Side chains at the interface of a minibinder and LolA

A tryptophan sits among the beta strands of our target site, in the company of other aromatic and aliphatic side chains. The target is LolA, a cell envelope biogenesis protein from Alphaproteobacteria. Every structure and outcome here comes from computation, and none from measurement.

Here is the target: MRSVPLLAALVAGVLGLHAPPSAALEPATTPPVQLAAADSRVDRETIQRIEDYLNNIKTMQADFLQTASTGQSANGTLYLSRPGKIRVQYEEPDPAFLMANGTMLVYVDQTLNQESYVPVSATPVAFLLDDTIKLSGDVTVTDMVKENNVIRVNLVQTKERDAGSLSLVFSDVPLELRQWTVTDPQGVQTRITLNNTSYGRQLDPGLFRHQQTLPQAPRN

And here is the starting binder, a helical protein of 63 residues: MKPELRELIRSNMRRILKVDEHTSTDEEMRGAIQRYAFILILFGLDPAGRIADEVFDEYIAAR

The two are predicted to dock like this:
């Protein structure tokens, strides 16, 4: 938390320090580089709480604001029906939506009536659409900080660590997702902030359906 | 980003430009693929729109 280096700590942490520095000093003096130090125990319990929270969502609806460090912004409504169904509806002046209900993420520009598809598995957030959400395996938690009723969890794709990172921000008590940030390899960030979140509402199934309007290329 | 995903995104952007090219200004076409980049992929994974800029420059150079 503080910096007080604690500790440097480590005390000052004078504990073993009085003996032979060996153990006492070698780790405390190399700050950061390593040290989410005592975190692993608390991290596992907190990770389990987060996984339980995410996996217990049946439906969720929230207002969102999306902002980029480059100055772009957009807002709208997020709809989630677990597992695997999500709609991100952007508002005027340029209405569009992202929707997944299977293996493909569809983007529809509602002004131009254009649509595009990307495999869900190609996105860094694919794990959130899994039938069972794990913060392990396909993603790796690189850091976690709990402070001031906030939990921040930083993640990378396990097999694509240089593709950018994801930071999830929760309130601790009550546990609730508040924000996430996607950071690309050049450090440009896009933040999604959730407001007015509600859970458990029955959502219109039509939110998660889209008929393809582009000519389908025949397999022949 | 994996090369396959990058090429898919670029292909989608080229398709957006082709649909708009007879009804939109250059600025509007650029905006459309910039918005695609900002919104669609990975919930903003390409927020700088670098791919969109590359695709648009290639489109202009080839026109």
């Amino acid at each position: 938390m503080r910096s007080v280096p604690l500790l440097a700590a480590l005390v000052a942490g004078v504990l073993g320090l009085h003996a032979p520095p060996s153990a006492a000093l070698e780790p405390a003096t190399t700050p950061p580089v390593q040290l989410a130090a005592a975190d692993s125990r608390v991290d596992r319990e907190t990770i389990q709480r987060i996984e339980d929270y995410l996996n217990n969502i049946k439906t969720m609806q929230a207002d969102f604001l999306q902002t980029a460090s480059t100055g772009q912004s957009a807002n709208g409504t997020l709809y989630l029906s677990r597992p695997g169904k999500i709609r991100v509806q952007y508002e005027e002046p340029d209405p569009a939506f992202l929707m997944a209900n299977g293996t493909m993420l569809v983007y529809v520009d509602q002004t131009l009536n254009q649509e595009s598809y990307v495999p869900v598995s190609a996105t860094p957030v694919a794990f959130l659409l899994d039938d069972t959400i794990k913060l392990s395996g396909d993603v790796t938690v690189t850091d976690m900080v709990k402070e001031n009723n906030v939990i921040r969890v930083n993640l990378v794709q396990t097999k694509e660590r240089d593709a950018g990172s994801l930071s999830l921000v929760f309130s601790d008590v009550p546990l609730e997702l508040r924000q996430w940030t996607v950071t690309d390899p050049q450090g440009v960030q896009t933040r999604i902030t959730l407001n007015n979140t509600s859970y458990g509402r029955q959502l219109d199934p039509g939110l998660f359906r889209h008929q393809q309007t582009l000519p389908q290329a025949p397999r022949n | 980003m994996k090369p396959e995903l990058r090429e898919l995104i670029r292909s989608n952007m080229r398709r957006i430009l082709k649909v708009d090219e007879h009804t939109s200004t250059d600025e509007e076409m650029r905006g459309a693929i910039q918005r695609y980049a900002f919104i669609l992929i990975l919930f903003g994974l390409d927020p700088a729109g670098r791919i969109a800029d590359e695709v648009f420059d290639e489109y202009i150079a080839a026109r």

Each step makes substitutions in the incumbent, the best binder so far, and is judged against it. Substitutions carry forward only when a variant takes over.

We begin with phenylalanine 43 to lysine, in the binder's second helix, where the ring rests against the target's Leu98 and Val125. This substitution greatly weakens predicted binding. No reliable placement emerges for the variant, plausibly because a charge is costly to bury among nonpolar side chains.

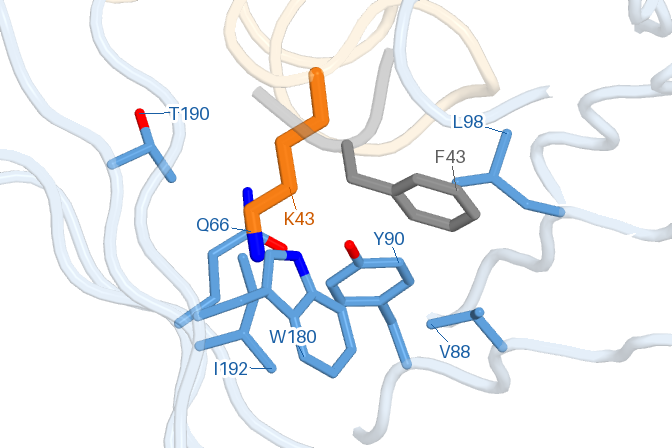
Phenylalanine 43 to lysine, overlaid on the earlier pose near target Val88, Leu98 and Trp180, with the old side chain gray, the new one orange and target residues blue. These views use one predicted model apiece and draw its polar contacts as dashes; the text goes by what most predictions agree on, which may be fewer bonds.

Now we change that same phenylalanine 43 to methionine, and proline 47 to glutamine in the third helix, where the proline meets target Asp184. Here is the call: predicted binding is far up, and both carry forward. The binder shifts. Its Met43 contacts target Leu98, Thr123 and Val125, with a hydrogen bond between backbones at Val125, while its Leu42 gains a backbone hydrogen bond to target Trp180. Binder Gln47 makes only glancing contact. A flexible methionine may let the helix settle better, but we cannot divide the credit.

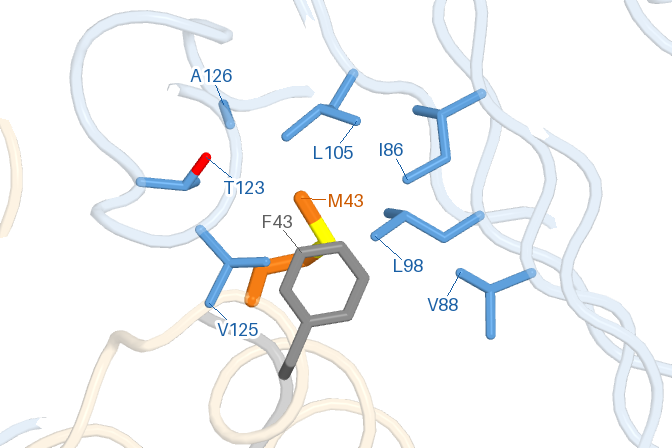
Phenylalanine 43 to methionine, with target Leu98, Thr123 and Val125.

Next come lysine 2 to serine, near the amino terminus, and aspartate 20 to methionine, in the first helix. The lysine has no lasting partner, and the aspartate grazes target Leu112. This variant is a keeper, predicted to bind better, and becomes the incumbent. The serine's backbone hydrogen-bonds to target Glu160, and the methionine gives Leu112 a nonpolar neighbor. Either could account for the gain.

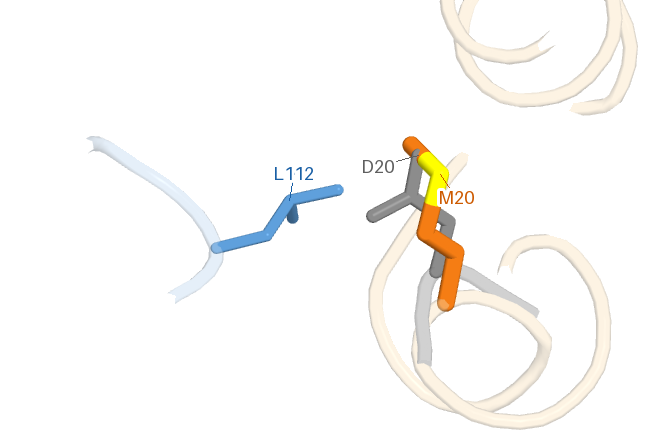
Aspartate 20 to methionine, beside target Leu112.

Take isoleucine 16 to asparagine with methionine 43 to tryptophan. The isoleucine, in the first helix, leans on target Gln114, and the methionine on Thr123 and Val125. The pair sharply weakens modelled binding. The asparagine hardly reaches the target, while the tryptophan adds contacts with its Ile86, Leu98, Leu105 and Leu129. Binder Leu5 and Leu8 leave target Val118, so the large ring may disturb the fit elsewhere, though the asparagine could share the blame.

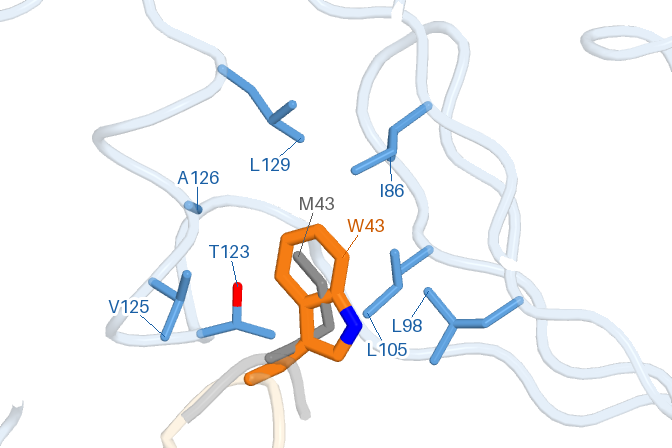
Methionine 43 to tryptophan, among target Ile86, Leu98, Leu105 and Leu129.

In the loop after the second helix, we try aspartate 46 to valine. The aspartate hydrogen-bonds to the backbone of target Gly164 and touches Asp184. The call: predicted binding is down. Valine lies against target Val182 and Asp184 but cannot make that bond, and its branched shape may suit this loop poorly.

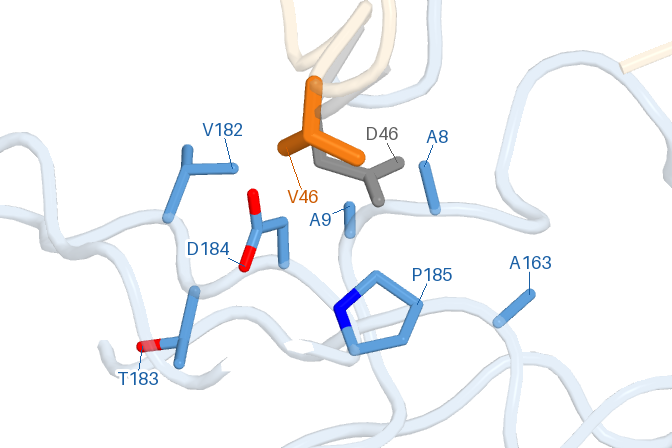
Aspartate 46 to valine, near target Val182 and Asp184.

Consider leucine 40 to alanine, in the second helix, with glutamine 47 to alanine. The old side chains only brush target Val118 and Pro185, respectively. This variant is one to drop, predicted to bind far worse. Neither alanine makes much contact, and binder Leu42 loses target Phe64 and Val88. The changed residues' own contacts hardly explain this; perhaps the leucine at 40 supports the binder's fold.

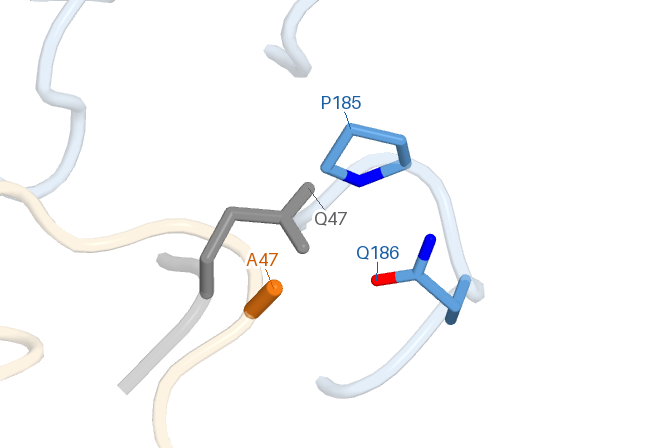
Glutamine 47 to alanine, near target Pro185 and Gln186.

Now we pair serine 2 to arginine with phenylalanine 38 to glutamine. The serine's backbone holds target Glu160, while the ring, on the second helix, spreads across target Gln66, Thr67, Gln72, Ser73, Ala74 and Thr190. The pair weakens predicted binding. Arginine finds no stable partner, and glutamine retains only a backbone hydrogen bond to Gln66. That strand surface, although largely polar, seems to prefer a broad ring over it.

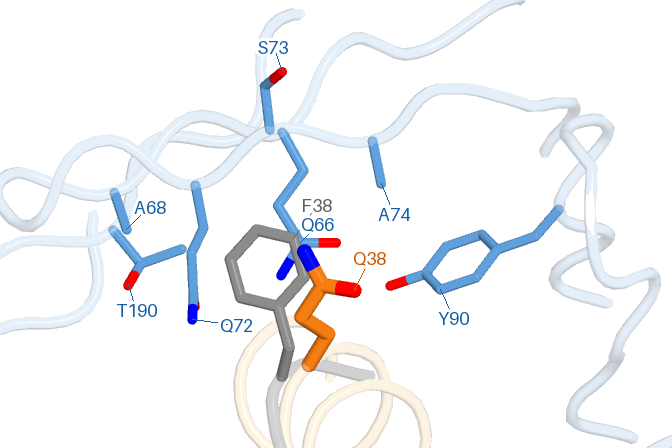
Phenylalanine 38 to glutamine, with target Gln66, Gln72 and Ala74.

This step combines serine 2 to histidine, again at the Glu160 contact on the target, with tyrosine 36 to valine. The tyrosine reaches from the second helix to target Tyr107 and Ser116. Here the call is that computed binding is far down. Histidine loses Glu160 and valine keeps only Tyr107. Valine is probably too short here, although either loss may matter, and new hydrogen bonds from binder Arg15 do not compensate.

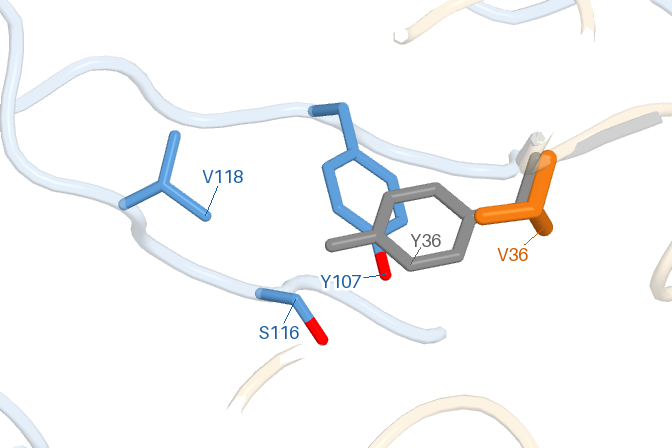
Tyrosine 36 to valine, with target Tyr107, Ser116 and Val118.

We return to the ring over the strands with phenylalanine 38 to leucine, adding arginine 50 to aspartate in the third helix. The arginine hydrogen-bonds to target Gln186. We drop this variant, which is expected to bind worse. Leucine covers only target Gln66 and Gln72, and the aspartate lands near target Asp184. Reduced coverage and repulsion between negative charges are both plausible causes.

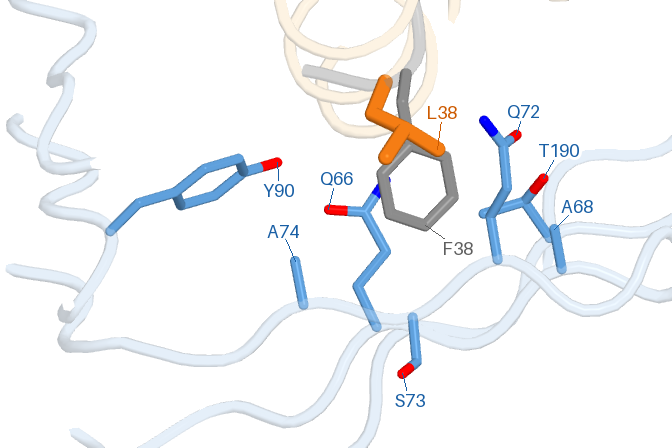
Phenylalanine 38 to leucine, with target Gln66, Gln72 and Ser73.

Next, arginine 35 to histidine accompanies phenylalanine 38 to asparagine. The arginine, a helical turn from that same ring, hydrogen-bonds to the backbone of target Asp94. Together they greatly weaken predicted binding. Histidine preserves the bond and touches target Tyr90, but asparagine keeps just its backbone bond to target Gln66. Every replacement of binder Phe38 has now lost ground, which implicates the ring, although none was made alone.

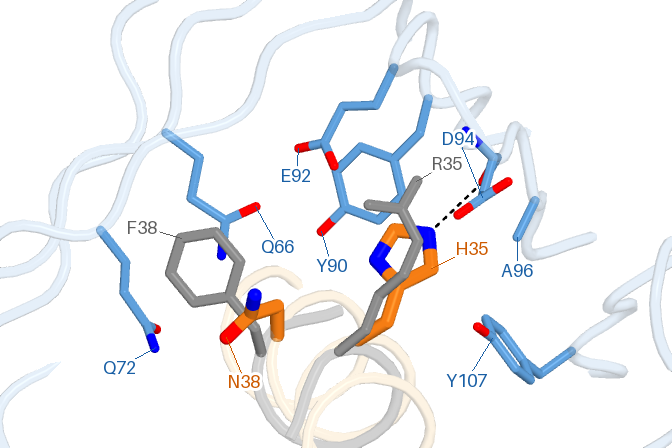
Phenylalanine 38 to asparagine and arginine 35 to histidine, with target Gln66, Tyr90 and Asp94.

Back in the first helix, we change isoleucine 16 to leucine, against target Gln114. The call: predicted binding is essentially flat, and the incumbent stays. Leucine keeps that contact and adds target Leu112, suggesting that either of these similarly sized nonpolar chains will serve.

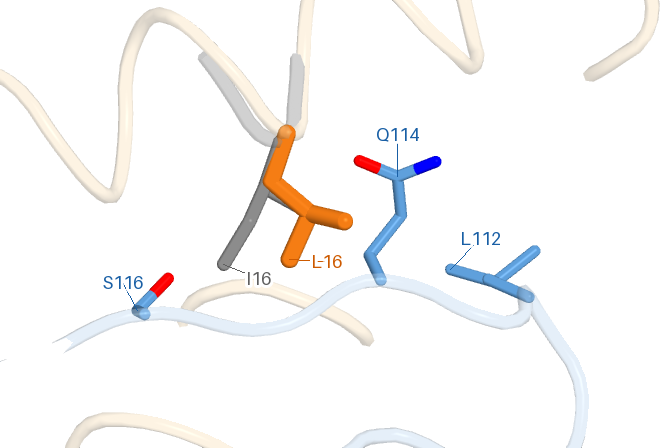
Isoleucine 16 to leucine, with target Leu112, Gln114 and Ser116.

Now take isoleucine 16 to valine and aspartate 46 to phenylalanine, at the contacts with target Gln114 and Gly164, respectively. This variant goes, with much worse modelled binding. Valine merely skims target Leu112. Phenylalanine lies against target Ala163, Gly164 and Val182 without the aspartate's hydrogen bond. As with valine at 46, binder Leu42 loses target Phe64, so nonpolar bulk in the loop may contribute.

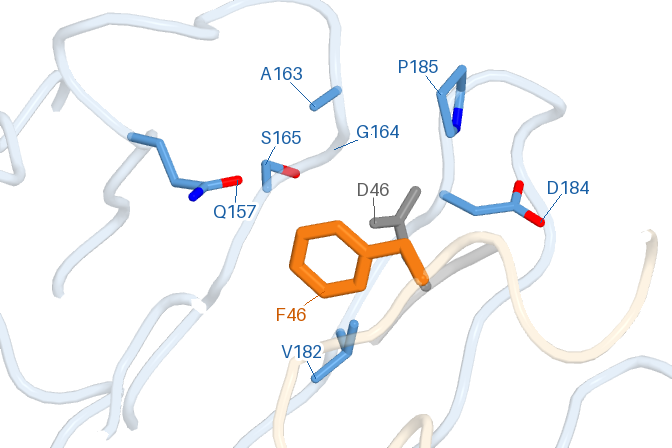
Aspartate 46 to phenylalanine, with target Ala163, Gly164 and Val182.

In the second helix we try isoleucine 39 to tryptophan, where the isoleucine nestles among target Tyr90, Leu98 and Tyr107. The substitution severely weakens predicted binding. Tryptophan keeps those neighbors and also meets target Val88, Gln89, Ala96 and Phe97. The extra contact probably reflects crowding in a limited space.

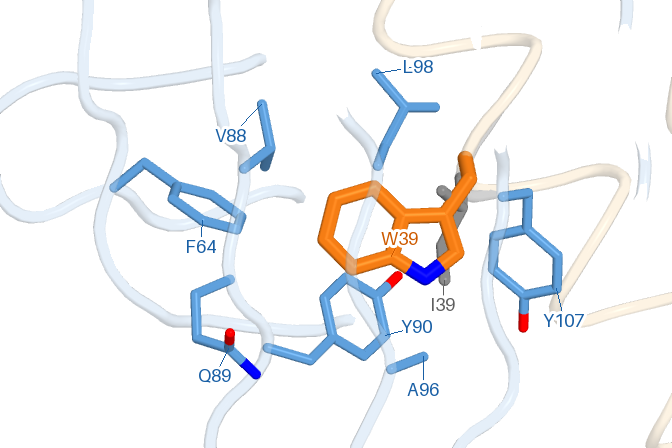
Isoleucine 39 to tryptophan, among target Val88, Tyr90, Leu98 and Tyr107.

Here we have arginine 35 to tryptophan and arginine 50 to tyrosine, replacing the partners of target Asp94 and Gln186. The call is roughly flat for computed binding, so neither is kept. Tryptophan rests on target Ala74, Tyr90, Pro93 and Asp94, and tyrosine hydrogen-bonds to target Asp184 and Gln186. Neither positive charge appears essential, though opposing effects could cancel.

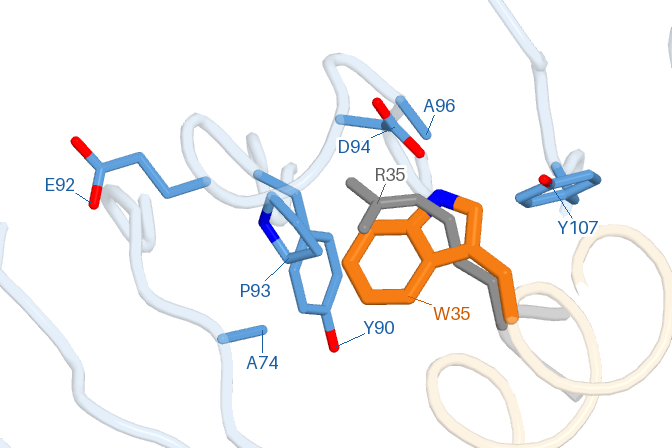
Arginine 35 to tryptophan, with target Tyr90, Pro93 and Asp94.

Consider isoleucine 39 to alanine, again amid target Tyr90, Leu98 and Tyr107. This variant is a keeper, predicted to bind better, and takes over as incumbent. Alanine still touches the same residues, while binder Arg35 exchanges its hydrogen bond to the backbone of target Asp94 for a salt bridge with that residue. Alanine ranks above isoleucine, and isoleucine above tryptophan, suggesting that a small side chain lets the helix sit more comfortably.

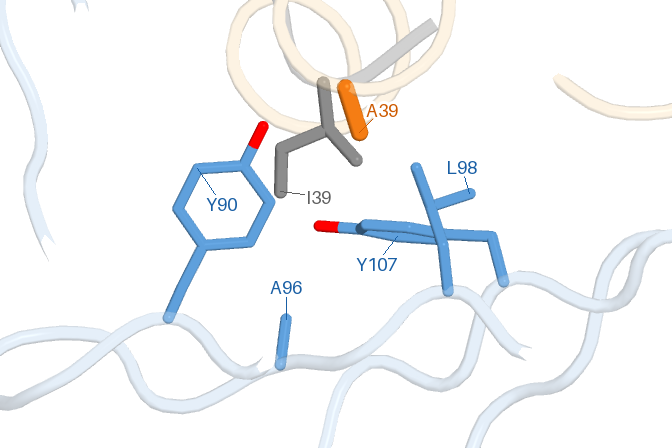
Isoleucine 39 to alanine, with target Tyr90, Leu98 and Tyr107.

We turn to leucine 42 to phenylalanine with aspartate 46 to alanine. The leucine, in the second helix, contacts target Phe64, Gln66, Val88, Ile192 and our opening tryptophan, Trp180; the aspartate bonds to target Gly164. The pair has no clear effect on predicted binding, and the incumbent stands. Phenylalanine keeps the leucine's partners and adds target Leu78, while alanine loses the Gly164 bond. Either added packing offsets that loss, or the bond is dispensable when the replacement is small.

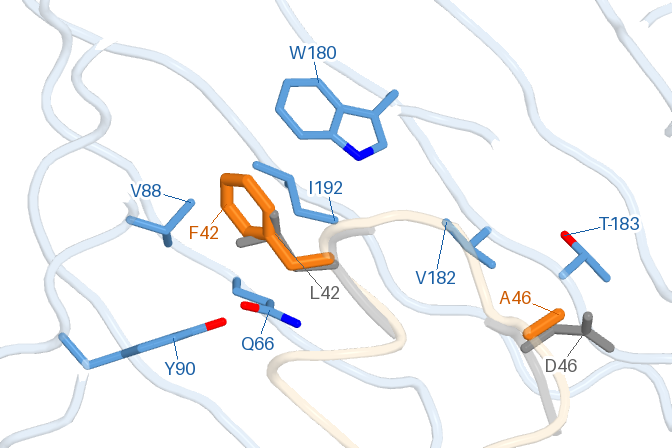
Leucine 42 to phenylalanine and aspartate 46 to alanine, with target Val88, Trp180, Val182 and Ile192.

The best design overall therefore carries Ser2, Met20, Ala39, Met43 and Gln47. It is predicted to bind far better than the start, with a confidently modelled interface.

Its sequence is: MSPELRELIRSNMRRILKVMEHTSTDEEMRGAIQRYAFALILMGLDQAGRIADEVFDEYIAAR

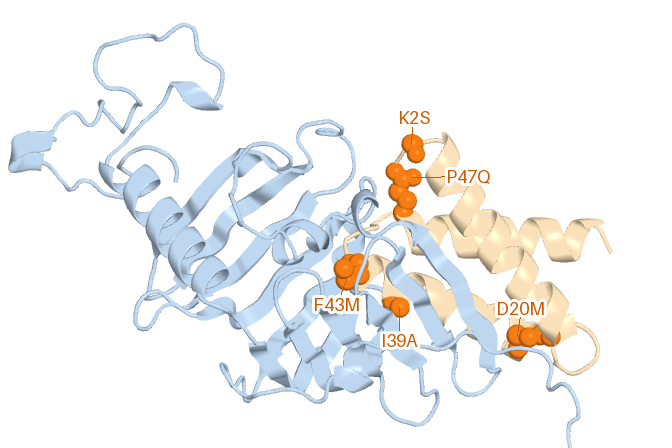
The whole final complex, with the target pale blue, the binder pale orange and side chains that differ from the start as orange spheres.

So what does LolA want? The predictions favor an interface carried by the binder's second helix: aromatic rings at 36 and 38, a small residue at 39, leucine or perhaps phenylalanine at 42 beside target Trp180, and flexible, nonpolar methionine at 43. Around that core they favor serine at 2, isoleucine or leucine at 16, methionine at 20, leucine at 40, aspartate at 46 and glutamine at 47. Many of these preferences rest on paired substitutions, and the size preference at 39 is the most cleanly isolated.

The predictions argue against lysine at binder position 43, tryptophan at 39 and valine at 46. Less directly, they discourage tryptophan at 43, phenylalanine at 46, giving up the ring at 36 or 38, and placing an acid at 50 near target Asp184. Above all, they favor a side chain sized to its space over one that simply touches more of the target.